# A nanobody interface with bacterial pseudouridine synthase

The target is a bacterial pseudouridine synthase, possibly a single domain of it: MGYFQEKNKVRLNKWIASQGICSRREADRLIEAGKVTVNGEAVTSLGTKINPYKDKVGYTFDPESFRSAKTTVVLNKPDGFVVTASEEEGANIYSLTAGLPDDCRPVGRLDKDSSGIIILTNDTSLPAKIIGEGTHCEKEYFVKTTLTISDPALDKLRHGVKILDDTTLPARIRRESADSFYITLVEGKNRQIRRMCRKVGASVETLIRVRIGNVRIGNLQSGQWRQLTPEELSYFDGL

The starting binder is a 113-residue nanobody (VHH): DVQLQASGGGSVQAGGSLRLSCVASQNIESIEVLGWYRQVPGSQRERVALIHKKTKIYAGSVEGRFTISRDNAKNSIYLQMNNLKPEDSAVYYCRADDKKPYWGQGTQVTVSS

Structure prediction before any mutation:
């Protein structure tokens, strides 16, 4: 009874969140409202702990309805805004996304000096589908270099170059102008495109992520965001 | 710490105008992000307008009607609100992002139909 049970106990709000139903904060609201049961009895104390191997957590609402209320958006990030709200100075993307649920988080990263689309979501099942190892989710970028980039240099980028002790995967590249091109990657090494360009003697002036899977920047204006469409969401379900 | 004092709210008929002001306790010239946000009871604050360097970013619902500006000499941020609609009714907060976000106390805007 005693010692083993106490070691296996977890906070009820944490356990509910681990089930993918809602955030810990929303779980607390549901507990206070008497909408959560443990072993058939309503629990309203926010500090409640449960043993997930013995206790049965129930709900007076349909948990699938909560999951279907998840929020997933795409933001067109301006350059100069940082993705994380950690201790970094200056502008961060949360200045642009106030009004979203407070548990919406970015999926992946964009450098401060890069712009373009980034997904934010409170659906905890989604990040692994977009940025997880082996997902092969395509990400397409527009690249403008400071000087002209040669066709042989683009060919080297297409075949792969050595960065960070590894060789980049083959990449699809379409030239746009003498100093610009589109590149599609299925990997995301740290500052990968900038490092690739440096290896072929080029310097990146502008870097814009224009597509993640079937989510395109389109006419989404700088600093604006929109919800993903059902078609866009279902694309990631098929990955 | 930056202290922000918002003013200029009030009641106005639909189609009318108001100008909100926000005075900072410190020089705002070095502050990278300044903005106006609004909150309706029961909802989270939402971004209305924001200045980052010389770039101005607006919520889609207010674009073309609202104008954000700053006057570094007066340590002030402004929100000119034209063609107001009942759905613009909210408490409006100014915000400054120094090392962390700082908020004004809010000023109520009420637009009657």
């Amino acid at each position: 009874m005693g010692y083993f049970q106490e070691k296996n106990k977890v906070r009820l709000n944490k356990w509910i969140a681990s089930q993918g139903i809602c955030s810990r904060r929303e779980a607390d609201r549901l507990i206070e409202a008497g909408k959560v049961t443990v072993n058939g009895e309503a629990v309203t104390s926010l500090g409640t702990k449960i043993n997930p191997y013995k206790d049965k957590v129930g709900y007076t609402f349909d948990p699938e309805s909560f999951r279907s209320a998840k929020t997933t958006v795409v933001l067109n990030k301006p350059d100069g805004f940082v993705v994380t709200a950690s201790e970094e100075e200056g502008a961060n993307i949360y200045s642009l996304t106030a009004g979203l649920p407070d548990d919406c988080r970015p999926v992946g990263r964009l450098d401060k000096d890069s712009s373009g689309i980034i997904i934010l979501t409170n659906d905890t099942s989604l990040p692994a589908k977009i940025i997880g190892e082996g997902t092969h989710c395509e990400k397409e970028y527009f690249v403008k270099t400071t000087l002209t980039i040669s066709d042989p240099a683009l060919d080297k980028l297409r075949h792969g170059v050595k960065i960070l002790d590894d060789t980049t995967l083959p990449a699809r590249i379409r030239r746009e102008s003498a100093d610009s091109f589109y590149i599609t990657l299925v990997e995301g090494k740290n500052r990968q495109i900038r490092r690739m360009c440096r290896k072929v003697g080029a310097s990146v002036e502008t870097l814009i992520r224009v597509r993640i899977g079937n989510v395109r920047i389109g006419n989404l204006q700088s600093g604006q965001w929109r919800q993903l469409t059902p078609e866009e969401l279902s694309y990631f379900d098929g990955l | 710490d930056v202290q922000l004092q918002a003013s200029g709210g009030g009641s106005v008929q639909a189609g009318g105008s108001l100008r909100l002001s926000c005075v900072a306790s410190q020089n705002i010239e070095s502050i990278e992000v300044l903005g106006w946000y609004r909150q309706v009871p029961g909802s989270q604050r939402e971004r209305v307008a924001l200045i980052h360097k010389k770039t101005k970013i607006y919520a889609g619902s207010v674009e073309g009607r609202f104008t954000i500006s700053r006057d570094n000499a007066k340590n002030s941020i402004y929100l000119q609100m034209n063609n107001l609609k009942p759905e613009d009714s909210a408490v409006y907060y100014c915000r400054a992002d120094d090392k962390k976000p700082y908020w004004g106390q809010g000023t109520q805007v009420t637009v009657s139909s």

Residues are numbered sequentially along each chain, not by an antibody scheme. All structures and binding outcomes here are computational predictions, with none measured experimentally.

In the starting design, the binder's CDR2 lies across several target segments. Its His52 meets target Gly80 and Phe81, Leu50 meets target Leu96, and Ile57 meets target Gly223, while Tyr58 makes a backbone hydrogen bond with target Gln224. Val33 of CDR1 rests against target Ala91, and Asp97 of CDR3 hydrogen-bonds to target Ser95. From the framework, Tyr37, Arg45 and Arg47 bond to the target backbone at Ser95, Gly99, Leu96 and Gly223.

Every change is made in the binder, and each variant is built from and compared with the current lead, initially this design.

## CDR2 and the target surface around Phe81

His52→Phe together with Asp98→Glu, in CDR3, decreases predicted affinity. The phenyl ring keeps histidine's contacts with target Gly80 and Phe81 and adds Ala91. Glu98 grazes target Gly90, where the aspartate had no stable partner. These contacts do not explain the decline, and neither change can be blamed individually.

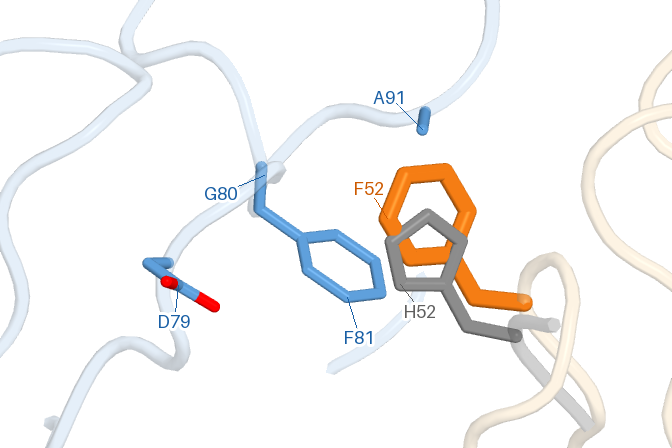
His52→Phe beside target Gly80, Phe81 and Ala91, with the old side chain gray, the new one orange and target residues blue. The close-ups each come from a single predicted structure, whose polar contacts are dashed; the description keeps to bonds found in a majority of the models.

With His52→Ser alone, the nanobody is far less likely to bind, by the model. Histidine covers target Gly80 and Phe81, whereas the serine variant cannot be placed reliably. A small hydroxyl side chain probably leaves this patch uncovered.

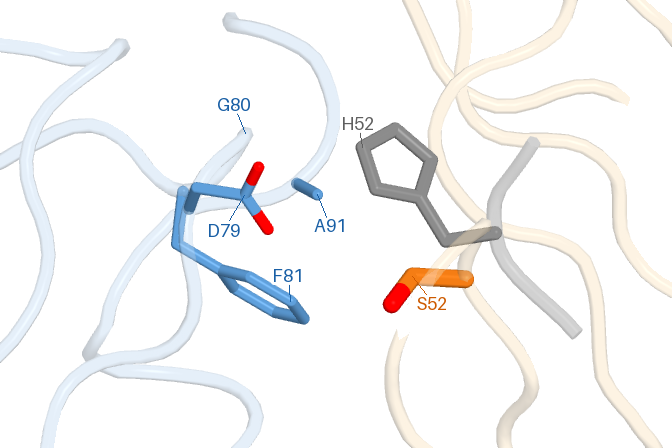
His52→Ser with target Gly80, Phe81 and Ala91.

Tyr58→Met is inferior by the score. The backbone hydrogen bond to target Gln224 persists, and binder Ile57 gains contact with target Phe81, so the contacts offer no clear cause.

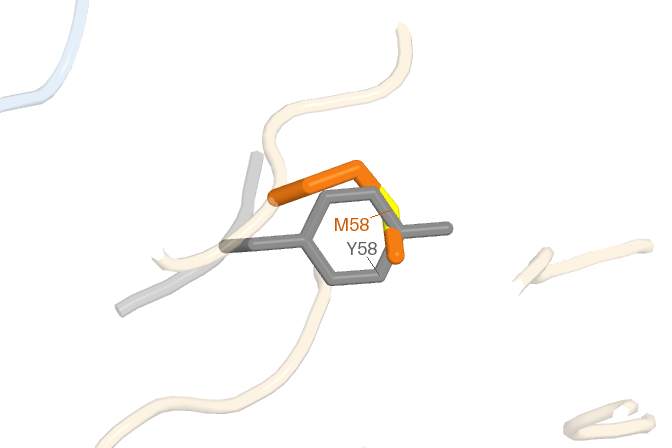
Tyr58→Met, with no target residue near enough to be drawn.

Combining His52→Ile with Lys99→Asn, in CDR3, sharply decreases predicted affinity. The lead's His52 lies against target Gly80 and Phe81 and its Lys99 skims target Glu89, but the variant has no dependable binding mode. Branched isoleucine may fit poorly where a flat ring sat, although the lost positive charge could also matter.

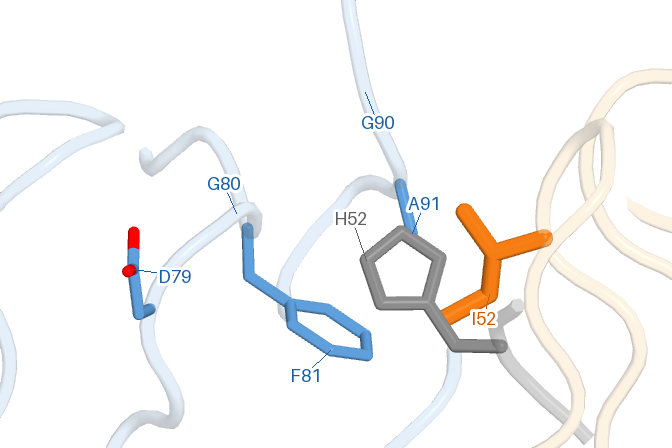
His52→Ile with target Gly80, Phe81, Gly90 and Ala91.

Leu50→Asn is far inferior by the score. Leucine makes a nonpolar contact with target Leu96, and with asparagine the complex becomes uncertain. Burying a polar amide against a hydrocarbon side chain is a plausible cost. The starting design remains the current lead.

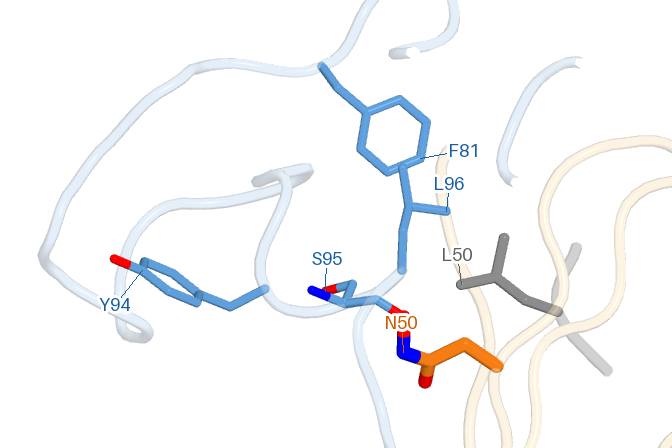
Leu50→Asn with target Phe81, Ser95 and Leu96.

## CDR1 and CDR2 near target Ala91 and Gln224

Predicted affinity increases when Val33→Leu is paired with Tyr58→Asn. Leu33 retains valine's contact with target Ala91 and extends to Phe81, while Asn58 only brushes target Gln224, without the earlier hydrogen bond. Elsewhere, binder Arg47, His52 and Ile57 gain contacts with target Leu96, Ala91 and Pro78, respectively. Fuller nonpolar packing may be responsible, but the two effects cannot be separated. Both changes are carried into the new lead.

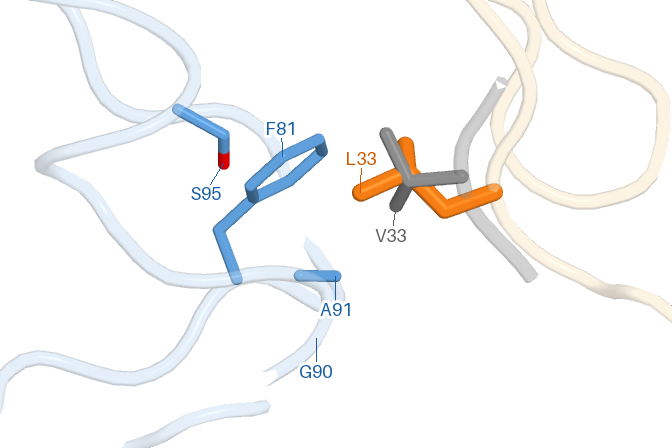
Val33→Leu with target Phe81, Gly90, Ala91 and Ser95.

His52→Gln with the reversion Asn58→Tyr leaves the design much less likely to bind, by the model. In the lead, His52 spans target Gly80, Phe81 and Ala91, and Asn58 sits at the edge of target Gln224. The variant's position is unresolved. Since the starting design accommodates Tyr58, the flexible, polar glutamine is the likelier cause, though it is not isolated.

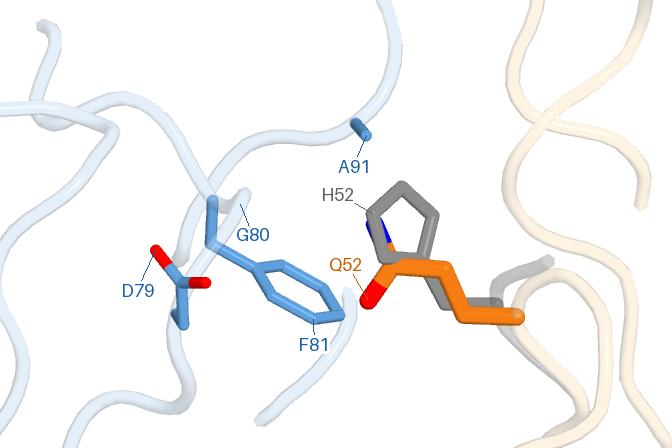
His52→Gln with target Gly80, Phe81 and Ala91.

His52→Phe, now made alone, is superior by the score and becomes the current lead. Phenylalanine touches the same target residues as histidine: Gly80, Phe81 and Ala91. Binder Leu33 and Leu50 lose contact with target Phe81, and binder Asp97 loses a hydrogen bond to the backbone of target Gly90. A larger, nonpolar ring may suit this patch well enough to offset those losses. The earlier Phe52 variant also carried Glu98 and lacked Leu33 and Asn58, so either difference could account for its opposite outcome.

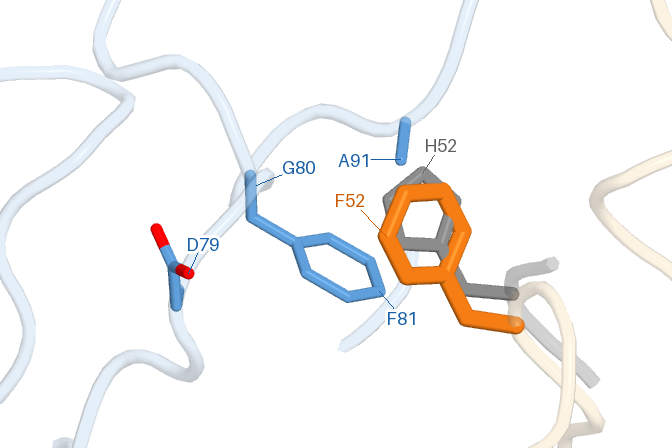
His52→Phe with target Asp79, Gly80, Phe81 and Ala91.

## The target surface from Pro78 and Ala91 to Gly223

Ile57→Val accompanied by Lys99→Val decreases predicted affinity. Ile57 bridges target Pro78, Phe81, Leu96 and Gly223, whereas the shorter valine reaches only Gly223. Val99 gives up lysine's marginal contact with target Glu89, and binder Leu50 regains target Phe81. Reduced packing at position 57 is a plausible cause.

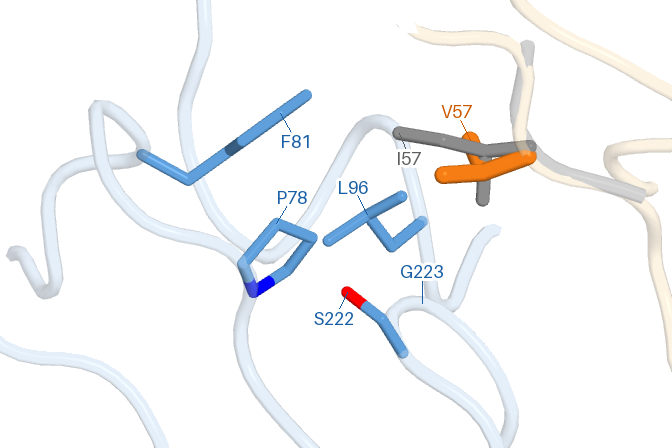
Ile57→Val, from the paired variant, with target Pro78, Phe81, Leu96 and Gly223.

By itself, Ile57→Val is far inferior by the score. Isoleucine's bridge from target Pro78 to Gly223 gives way to a complex that cannot be modelled with confidence, suggesting that even one methyl group matters here. Lys99→Val evidently softens the loss in the preceding variant, for reasons the contacts do not reveal.

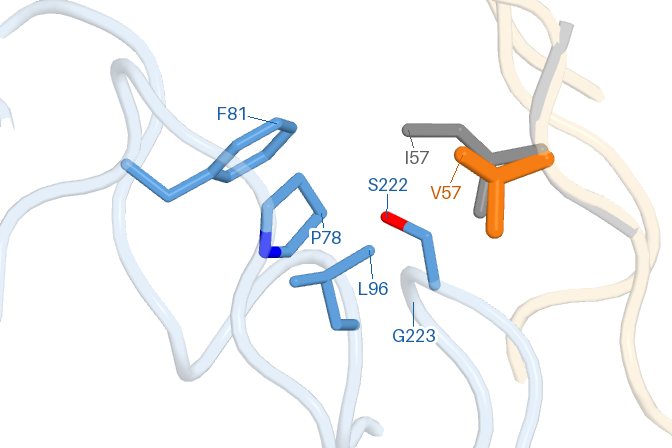
Ile57→Val laid onto the earlier design's pose, with target Pro78, Phe81, Leu96 and Gly223.

A large decrease in predicted affinity follows Phe52→Thr. The ring's cover of target Gly80, Phe81 and Ala91 is removed, and no reliable arrangement emerges. Like serine, threonine is probably too small and polar for this surface.

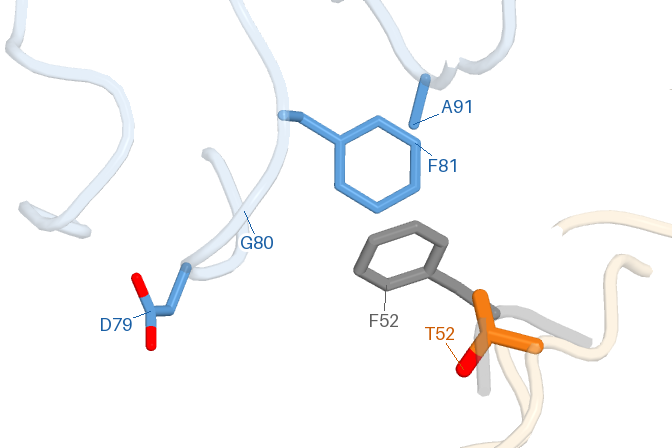
Phe52→Thr laid onto the earlier design's pose, with target Gly80, Phe81 and Ala91.

Leu33→Ser makes binding far less likely, by the model. Leucine rests against target Ala91, while the serine variant finds no well-defined placement. Because valine and leucine both make this contact, the position appears to need nonpolar bulk.

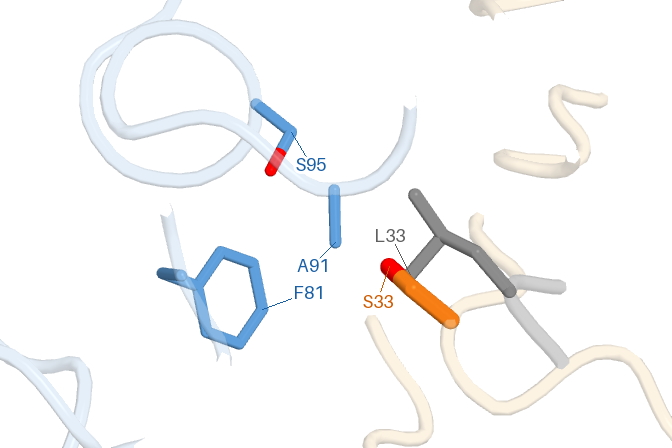
Leu33→Ser with target Phe81, Ala91 and Ser95.

Together, Ile57→Thr and Arg95→Thr, in CDR3, greatly decrease predicted affinity. The lead's Ile57 lies against target Pro78, Phe81, Leu96 and Gly223, and its Arg95 hydrogen-bonds to target Ser95. The variant's geometry is uncertain. Threonine is valine-sized and more polar, so it may underfill position 57, but losing the arginine could contribute too.

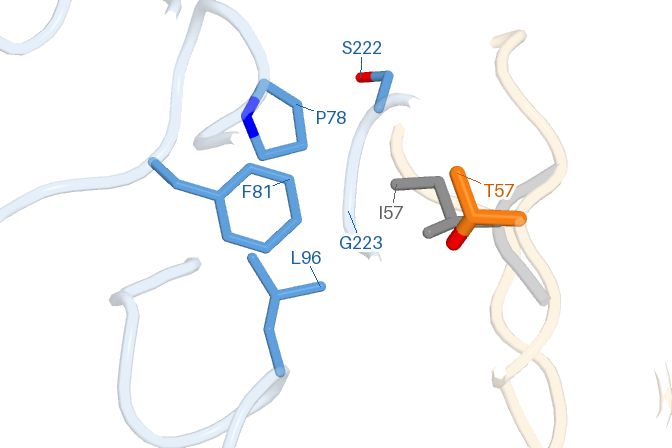
Ile57→Thr laid onto the earlier design's pose, with target Pro78, Phe81, Leu96 and Gly223.

Predicted affinity increases with Ile57→Leu, which is retained. Leucine keeps target Pro78, Phe81 and Leu96 and exchanges Gly223 for Ser222, while binder Arg47 loses a backbone hydrogen bond with target Ala98. Leucine has isoleucine's volume but branches farther from the backbone, which may fit this site better.

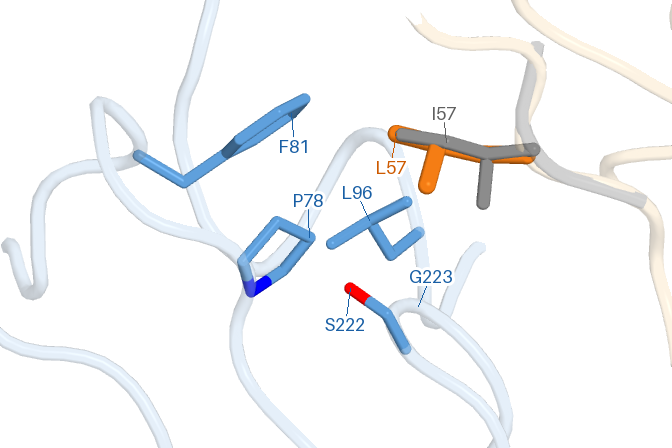
Ile57→Leu with target Pro78, Phe81, Leu96 and Ser222.

## The complete interface

The best design overall carries Val33→Leu, His52→Phe, Ile57→Leu and Tyr58→Asn: DVQLQASGGGSVQAGGSLRLSCVASQNIESIELLGWYRQVPGSQRERVALIFKKTKLNAGSVEGRFTISRDNAKNSIYLQMNNLKPEDSAVYYCRADDKKPYWGQGTQVTVSS

It is far superior to the starting design by the score, and its interface is predicted with confidence.

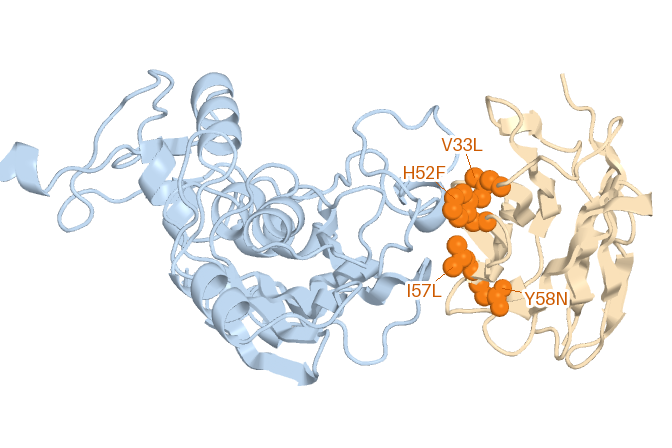
The final complex, with the target pale blue, the binder pale orange and side chains that differ from the start as orange spheres.

The predictions favor a nonpolar center on the binder: an aromatic ring at position 52 against target Gly80, Phe81 and Ala91, and leucine at 57 against target Pro78, Phe81 and Leu96. Aliphatic side chains are preferred at 33, beside target Ala91, and at 50, beside target Ser95 and Leu96.

Hydrogen bonds surround this center. Binder Tyr37, Arg45 and Arg47 engage the target backbone, binder Arg95 bonds to target Ser95, and binder Gln44 bonds to target Asp102. Binder Glu63 and Asn58 bond to target Gln224, the latter through a backbone interaction. Most of these positions are never varied, so their side-chain requirements remain open.

The predictions disfavor small polar residues at binder positions 33, 50 and 52, shortening the side chain at 57, and methionine at 58.